# Side-chain replacements in a minibinder against a clostridial nucleotidyltransferase domain

The surface covered by this binder spanned helices, strands and loops, with hydrophobic side chains lying among acidic and basic ones. It belonged to a nucleotidyltransferase domain-containing protein from Clostridia.

Target sequence: MPYNVKIELENLLKEINQVSDVNFIYLFGSYAYGNPNEDSDLDICIVTNDKSKRKIEIMKLIRKSISKVATMPVDLLVYYSDEFNERAKLECTMEHEILLQGVKLYG

Starting binder, a helical protein of 94 residues: MSEFERLEAAVARAVRAAEGASPSAEAVADRVERIARERGVSLVQGFEALMQVSSDEARRTEDPEFRRLLREIDREGERRFLAAQRALWERERQ

All structures and binding effects described here, however plausible, were computed rather than measured. Each variant carried one replacement in the binder and was compared with the working design, meaning the best design up to that point.

## Variant 1: Q85→H

Q85, on binder helix 4, rested against target L77. Set against the working design, the Q85→H variant was predicted to be an equivalent binder and was not kept. Histidine added a hydrogen bond to the target's L76 backbone and a contact with M94, but binder S2 and Q45 lost contacts, perhaps cancelling the gain.

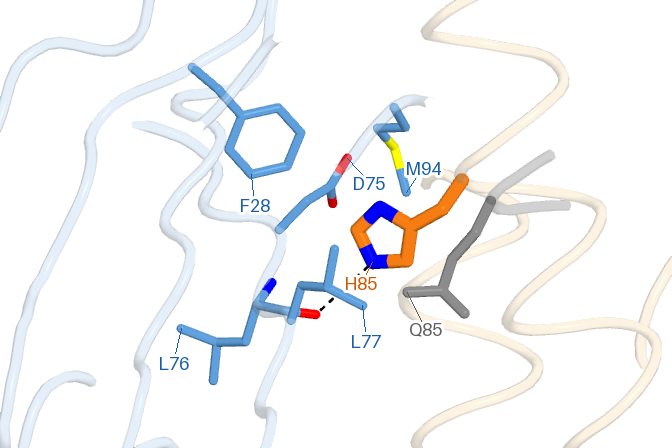
Q85→H, with the old side chain gray, the new one orange, and target residues including L76, L77 and M94 blue. In every panel, a dashed line is a polar contact in that particular model; the description keeps to bonds found in a majority of the models.

## Variant 2: E48→Q

E48, on binder helix 3, lay against target M59 and formed a salt bridge with R63. Carrying E48→Q, the binder was severely impaired in predicted binding. No reliable complex emerged. Glutamine is close to glutamate in size but neutral, which suggested that the charge mattered.

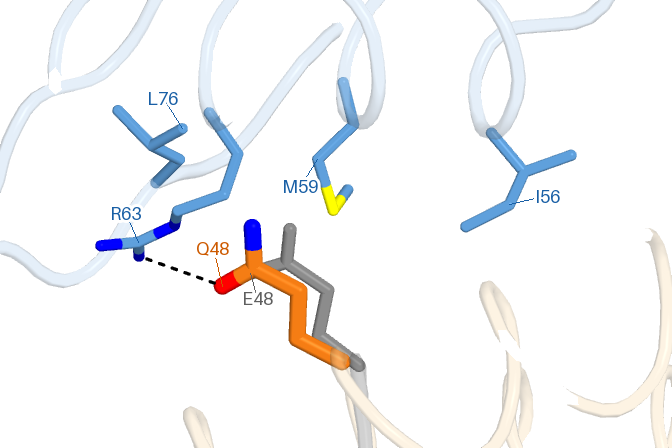
E48→Q beside target I56, M59, R63 and L76.

## Variant 3: W89→F

W89, on binder helix 4, covered target T93 and M94 and hydrogen-bonded to E97. With W89→F, the computed affinity fell. The binder docked differently, with phenylalanine against target F28, D43, D75, L77 and M94. Tryptophan's ring NH, which phenylalanine lacks, may have helped fix the original orientation.

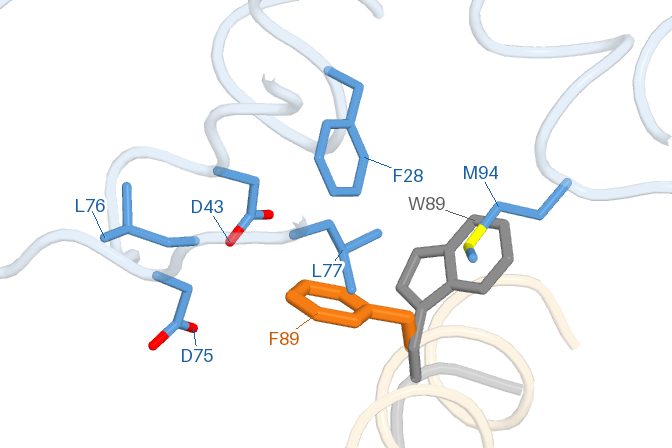
W89→F near target F28, D43, D75, L77 and M94, with the old binder laid onto the new pose.

## Variant 4: Q45→F

Q45, on binder helix 3, hydrogen-bonded to target D41 and D75 and touched V74. The predicted effect of Q45→F on target engagement was a large reduction. The binder could not be placed with confidence, possibly because a rigid, bulky ring fitted poorly here.

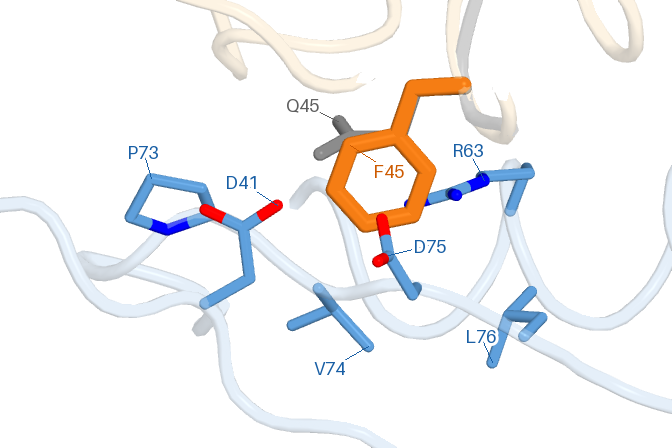
Q45→F near target D41, V74 and D75, with the variant laid onto the earlier design's pose.

## Variant 5: S2→R

S2, in the binder's opening loop, touched target S67. The S2→R variant was modelled as a weaker binder than the working design. Arginine found no lasting partner. Binder R59 gained a salt bridge to target E57, but lost packing at binder V44 and Q45 may have outweighed it.

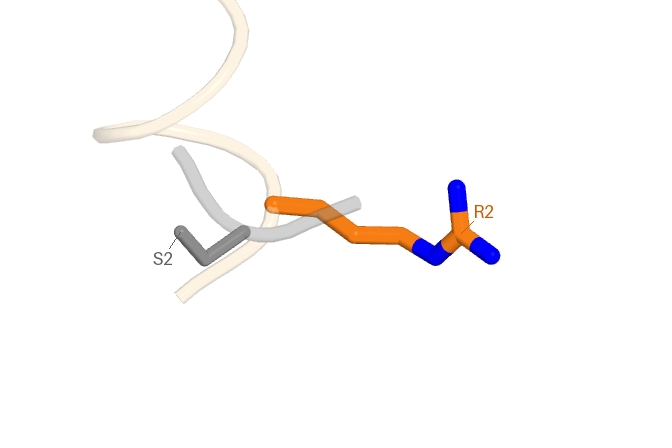
S2→R, with the old binder laid onto the new pose and no target residue close enough to draw.

## Variant 6: D56→L

D56, on binder helix 3, formed a salt bridge with target K60. Carrying D56→L, the binder was expected to bind far more weakly. Its position on the target became uncertain. Leucine cannot pair with lysine's charge, a likely reason for the loss.

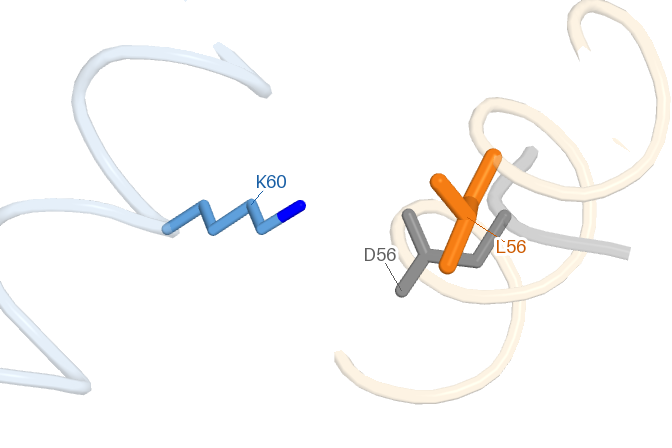
D56→L beside target K60.

## Variant 7: E5→D

E5, on binder helix 1, only grazed target S67. With E5→D, predicted affinity stayed about where it was, and the starting sequence remained the working design. Aspartate made no persistent contact, so shortening this peripheral side chain probably sacrificed little.

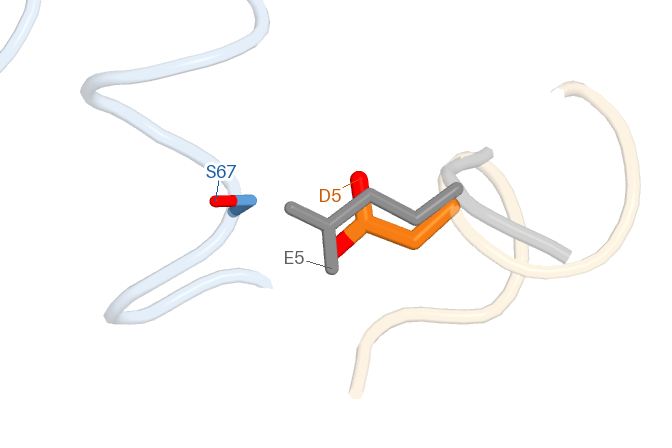
E5→D near target S67.

## Variant 8: Q45→M

This replacement removed the amide through which binder Q45 bonded to target D41 and D75. Its computed effect was improved engagement, and Q45→M entered the working design. Methionine lay against target P73 and V74, while binder F81 switched from target M59 to L77. A flexible nonpolar chain may have suited this patch where phenylalanine's ring could not adapt.

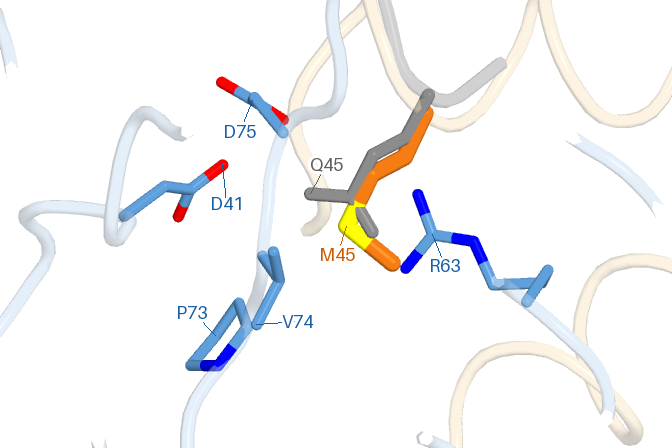
Q45→M among target D41, R63, P73, V74 and D75.

## Variant 9: F4→Y

F4, on binder helix 1, leaned on target R63. The F4→Y variant was predicted to bind more weakly than the working design. Tyrosine met the same arginine, and the contacts did not explain the cost of its hydroxyl.

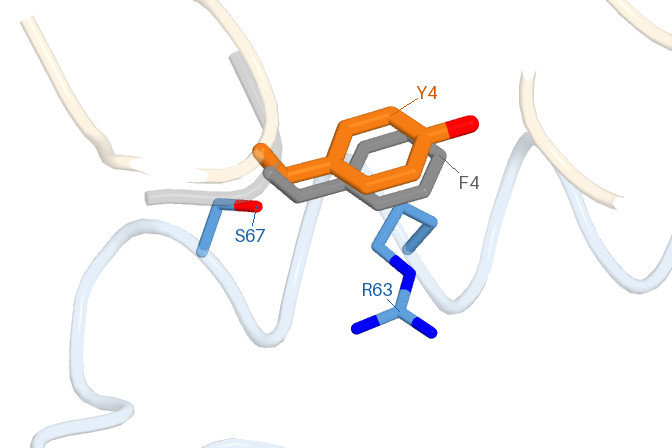
F4→Y beside target R63 and S67.

## Variant 10: Q85→H

Binder Q85 still touched target L77, now in a design containing M45. Carrying Q85→H, the binder was greatly improved in predicted binding and became the working design. Histidine again hydrogen-bonded to the target's L76 backbone and fitted against L77 and M94, while binder F81 returned to target M59.

Histidine's contacts matched those in variant 1, but the earlier losses at binder positions 2 and 45 did not accompany them. Its benefit thus appeared to depend on M45: a replacement that is neutral in one background can matter in another.

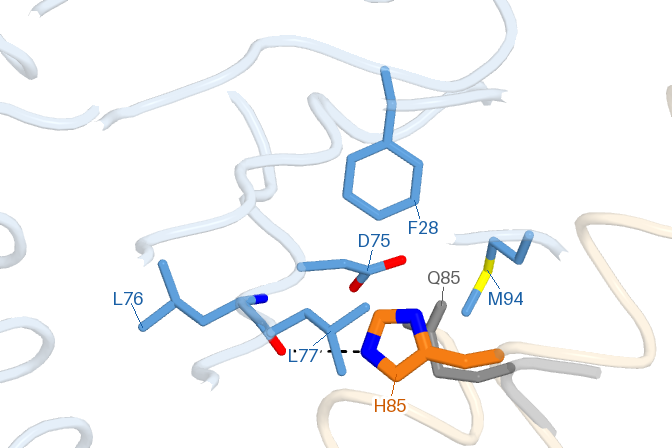
Q85→H among target F28, D75, L76, L77 and M94.

## Variant 11: E92→S

E92, on binder helix 4, sat against target S30. With E92→S, modelled affinity was essentially unchanged, so glutamate stayed. Serine had no consistent partner, suggesting that the original contact contributed little.

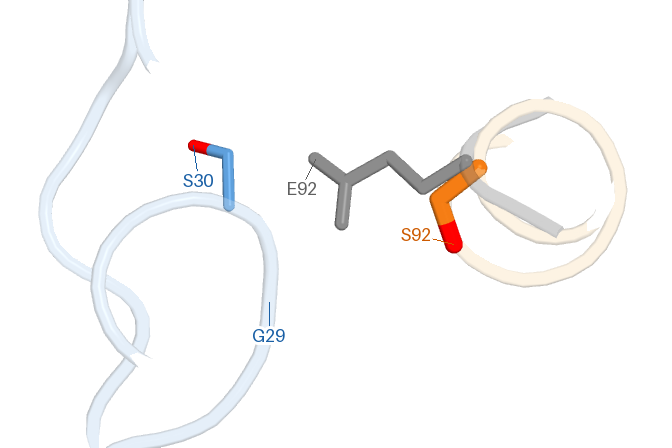
E92→S near target G29 and S30.

## Variant 12: W89→T

Binder W89 spanned target T93, M94 and E97, donating a hydrogen bond to the last. The predicted effect of W89→T was reduced engagement. Threonine merely brushed target F28, Y33, M94 and E97, although binder H85 gained contact with target D75. It was probably too short to replace either the packing or the hydrogen bond.

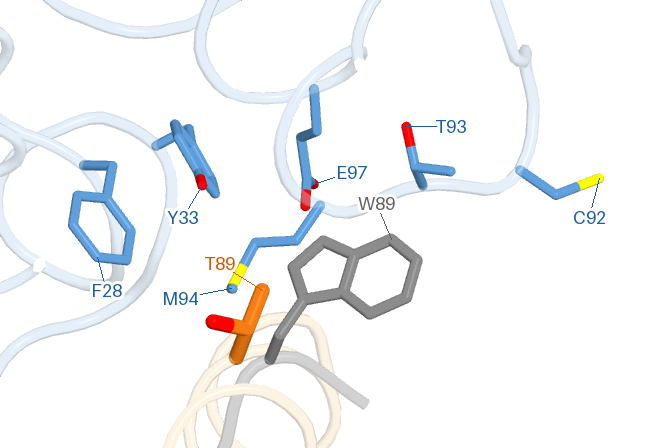
W89→T near target F28, Y33, T93, M94 and E97.

## Variant 13: E48→Y

Binder E48 still touched target M59 and paired with R63. Set against the working design, the E48→Y variant was a weaker binder in the prediction. Tyrosine contacted target I56 and M59 and hydrogen-bonded to R63. The binder shifted, gaining a salt bridge from its E78 to target K55 but losing contacts at its F4 and S42. Added packing apparently could not make up for the missing charge and the displacement.

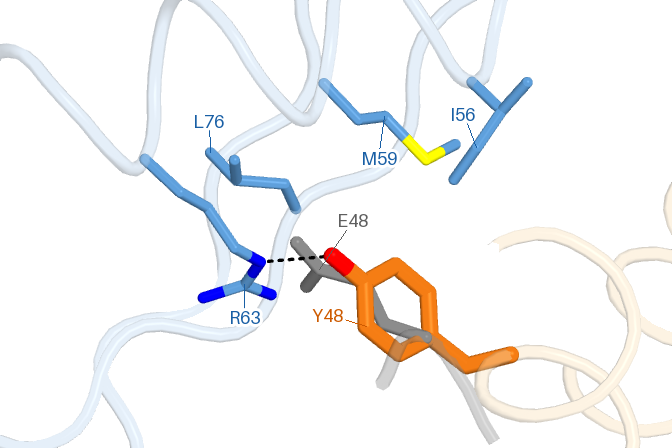
E48→Y beside target I56, M59, R63 and L76.

## Variant 14: M45→R

In the working design, binder M45 lightly touched target D41, R63, P73, V74 and D75. Carrying M45→R, the binder was greatly impaired in computed binding. Despite the nearby aspartates, arginine ended up close to the like-charged target R63. New polar contacts formed elsewhere, but binder F4 and S42 lost their partners, plausibly through repulsion and crowding.

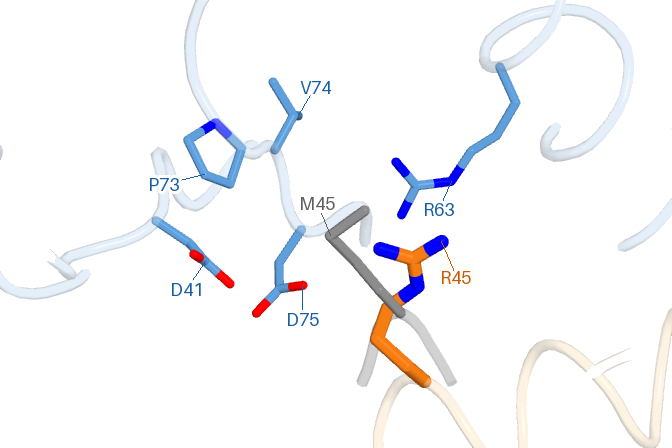
M45→R among target D41, R63, P73, V74 and D75.

## Variant 15: W89→F

Binder W89, now accompanied by M45 and H85, covered target T93, M94 and E97 and hydrogen-bonded to E97. With W89→F, predicted affinity fell sharply. Phenylalanine kept the packing partners but lost the hydrogen bond, again pointing to the ring NH. The contacts left unexplained why it fared worse than threonine.

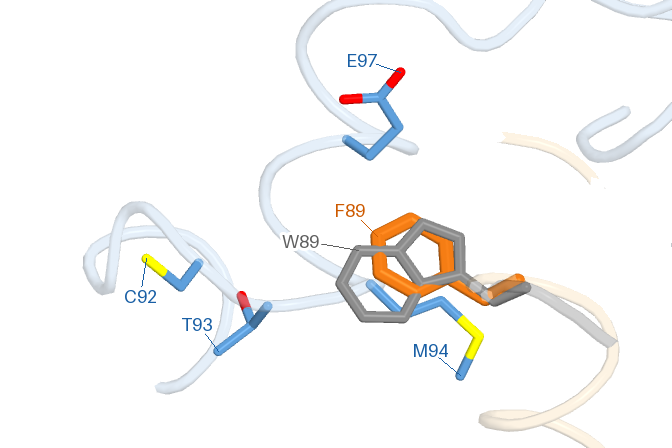
W89→F beside target C92, T93, M94 and E97.

## Variant 16: L88→K

L88, on binder helix 4, scarcely reached target D75. The modelled effect of L88→K was improved engagement, and it joined the working design. Lysine formed salt bridges with target D43 and D75, and binder S55 gained a hydrogen bond to target R54. A long, positive side chain probably complemented these acidic strand residues as leucine could not.

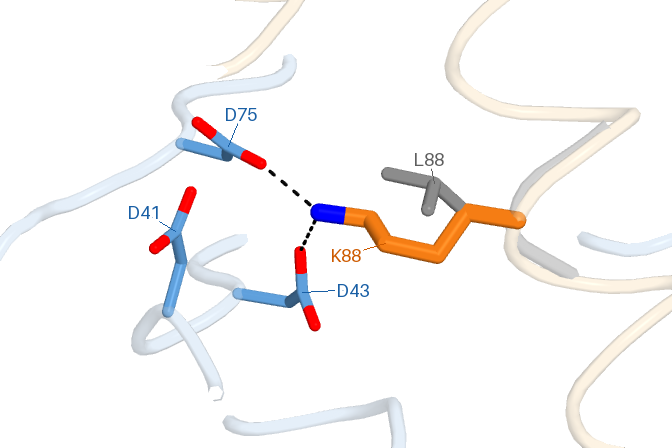
L88→K near target D41, D43 and D75.

## Variant 17: D56→E

Binder D56 remained paired with target K60. The D56→E variant was predicted to bind about as well as the working design and was not retained. Glutamate preserved the salt bridge, though the bond from binder S55 to target R54 disappeared. Together with D56→L, this suggested that charge mattered more than length.

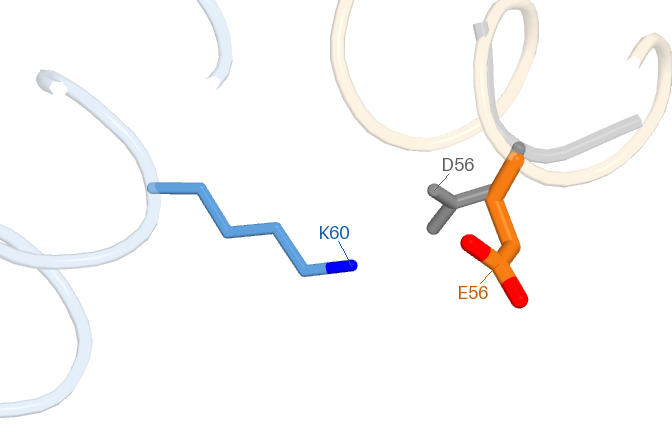
D56→E beside target K60.

## Variant 18: E48→Q

Binder E48 contacted target M59 and paired with R63, now in a design containing M45, H85 and K88. Carrying E48→Q, the binder was impaired in predicted binding, so glutamate stayed. Glutamine still touched target M59 and hydrogen-bonded to its backbone and to R63, yet these bonds apparently fell short of a salt bridge. The loss was milder than in variant 2, perhaps because the rest of the interface now held the binder in place.

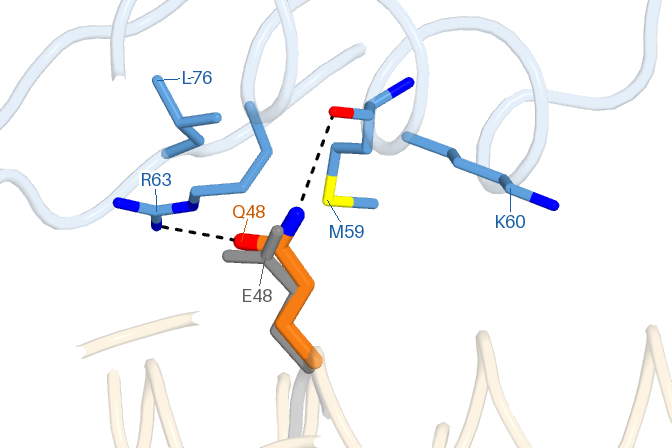
E48→Q beside target M59, K60, R63 and L76.

## The final design: Q45→M + Q85→H + L88→K

The best design overall was variant 16, with this sequence: MSEFERLEAAVARAVRAAEGASPSAEAVADRVERIARERGVSLVMGFEALMQVSSDEARRTEDPEFRRLLREIDREGERRFLAAHRAKWERERQ

It was predicted to bind far better than the starting binder, and its interface was modelled with confidence.

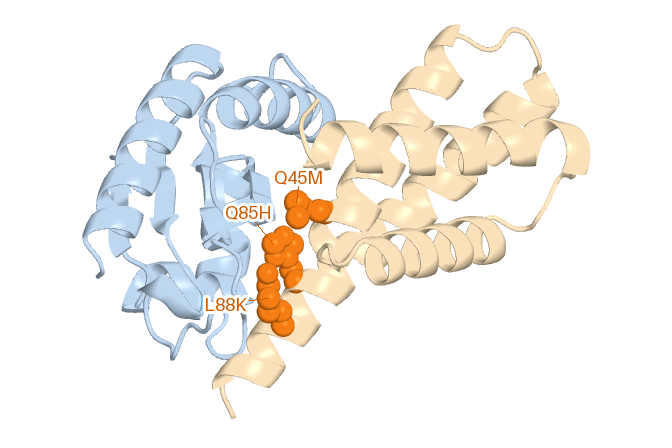
The whole final complex, with the target pale blue, the binder pale orange, and the side chains from Q45→M + Q85→H + L88→K as orange spheres.

## What this target wanted from a binder

On binder helix 3, the predictions favored acidic side chains opposite the target's basic helix residues: glutamate at 48 for target R63, and aspartate or glutamate at 56 for target K60. Binder position 45 did best with flexible, nonpolar methionine near target P73 and V74. On helix 1, phenylalanine was preferred to tyrosine at position 4.

On binder helix 4, they favored histidine at 85, in combination with M45, to reach the target's L76 backbone, L77 and M94. Lysine at 88 matched target D43 and D75, and tryptophan at 89 both covered target T93 and M94 and hydrogen-bonded to E97.

The predictions argued against removing the negative charge at binder position 48 or 56, placing phenylalanine or arginine at 45, shrinking W89, or introducing arginine at 2. Binder positions 5 and 92 tolerated the smaller side chains tried there.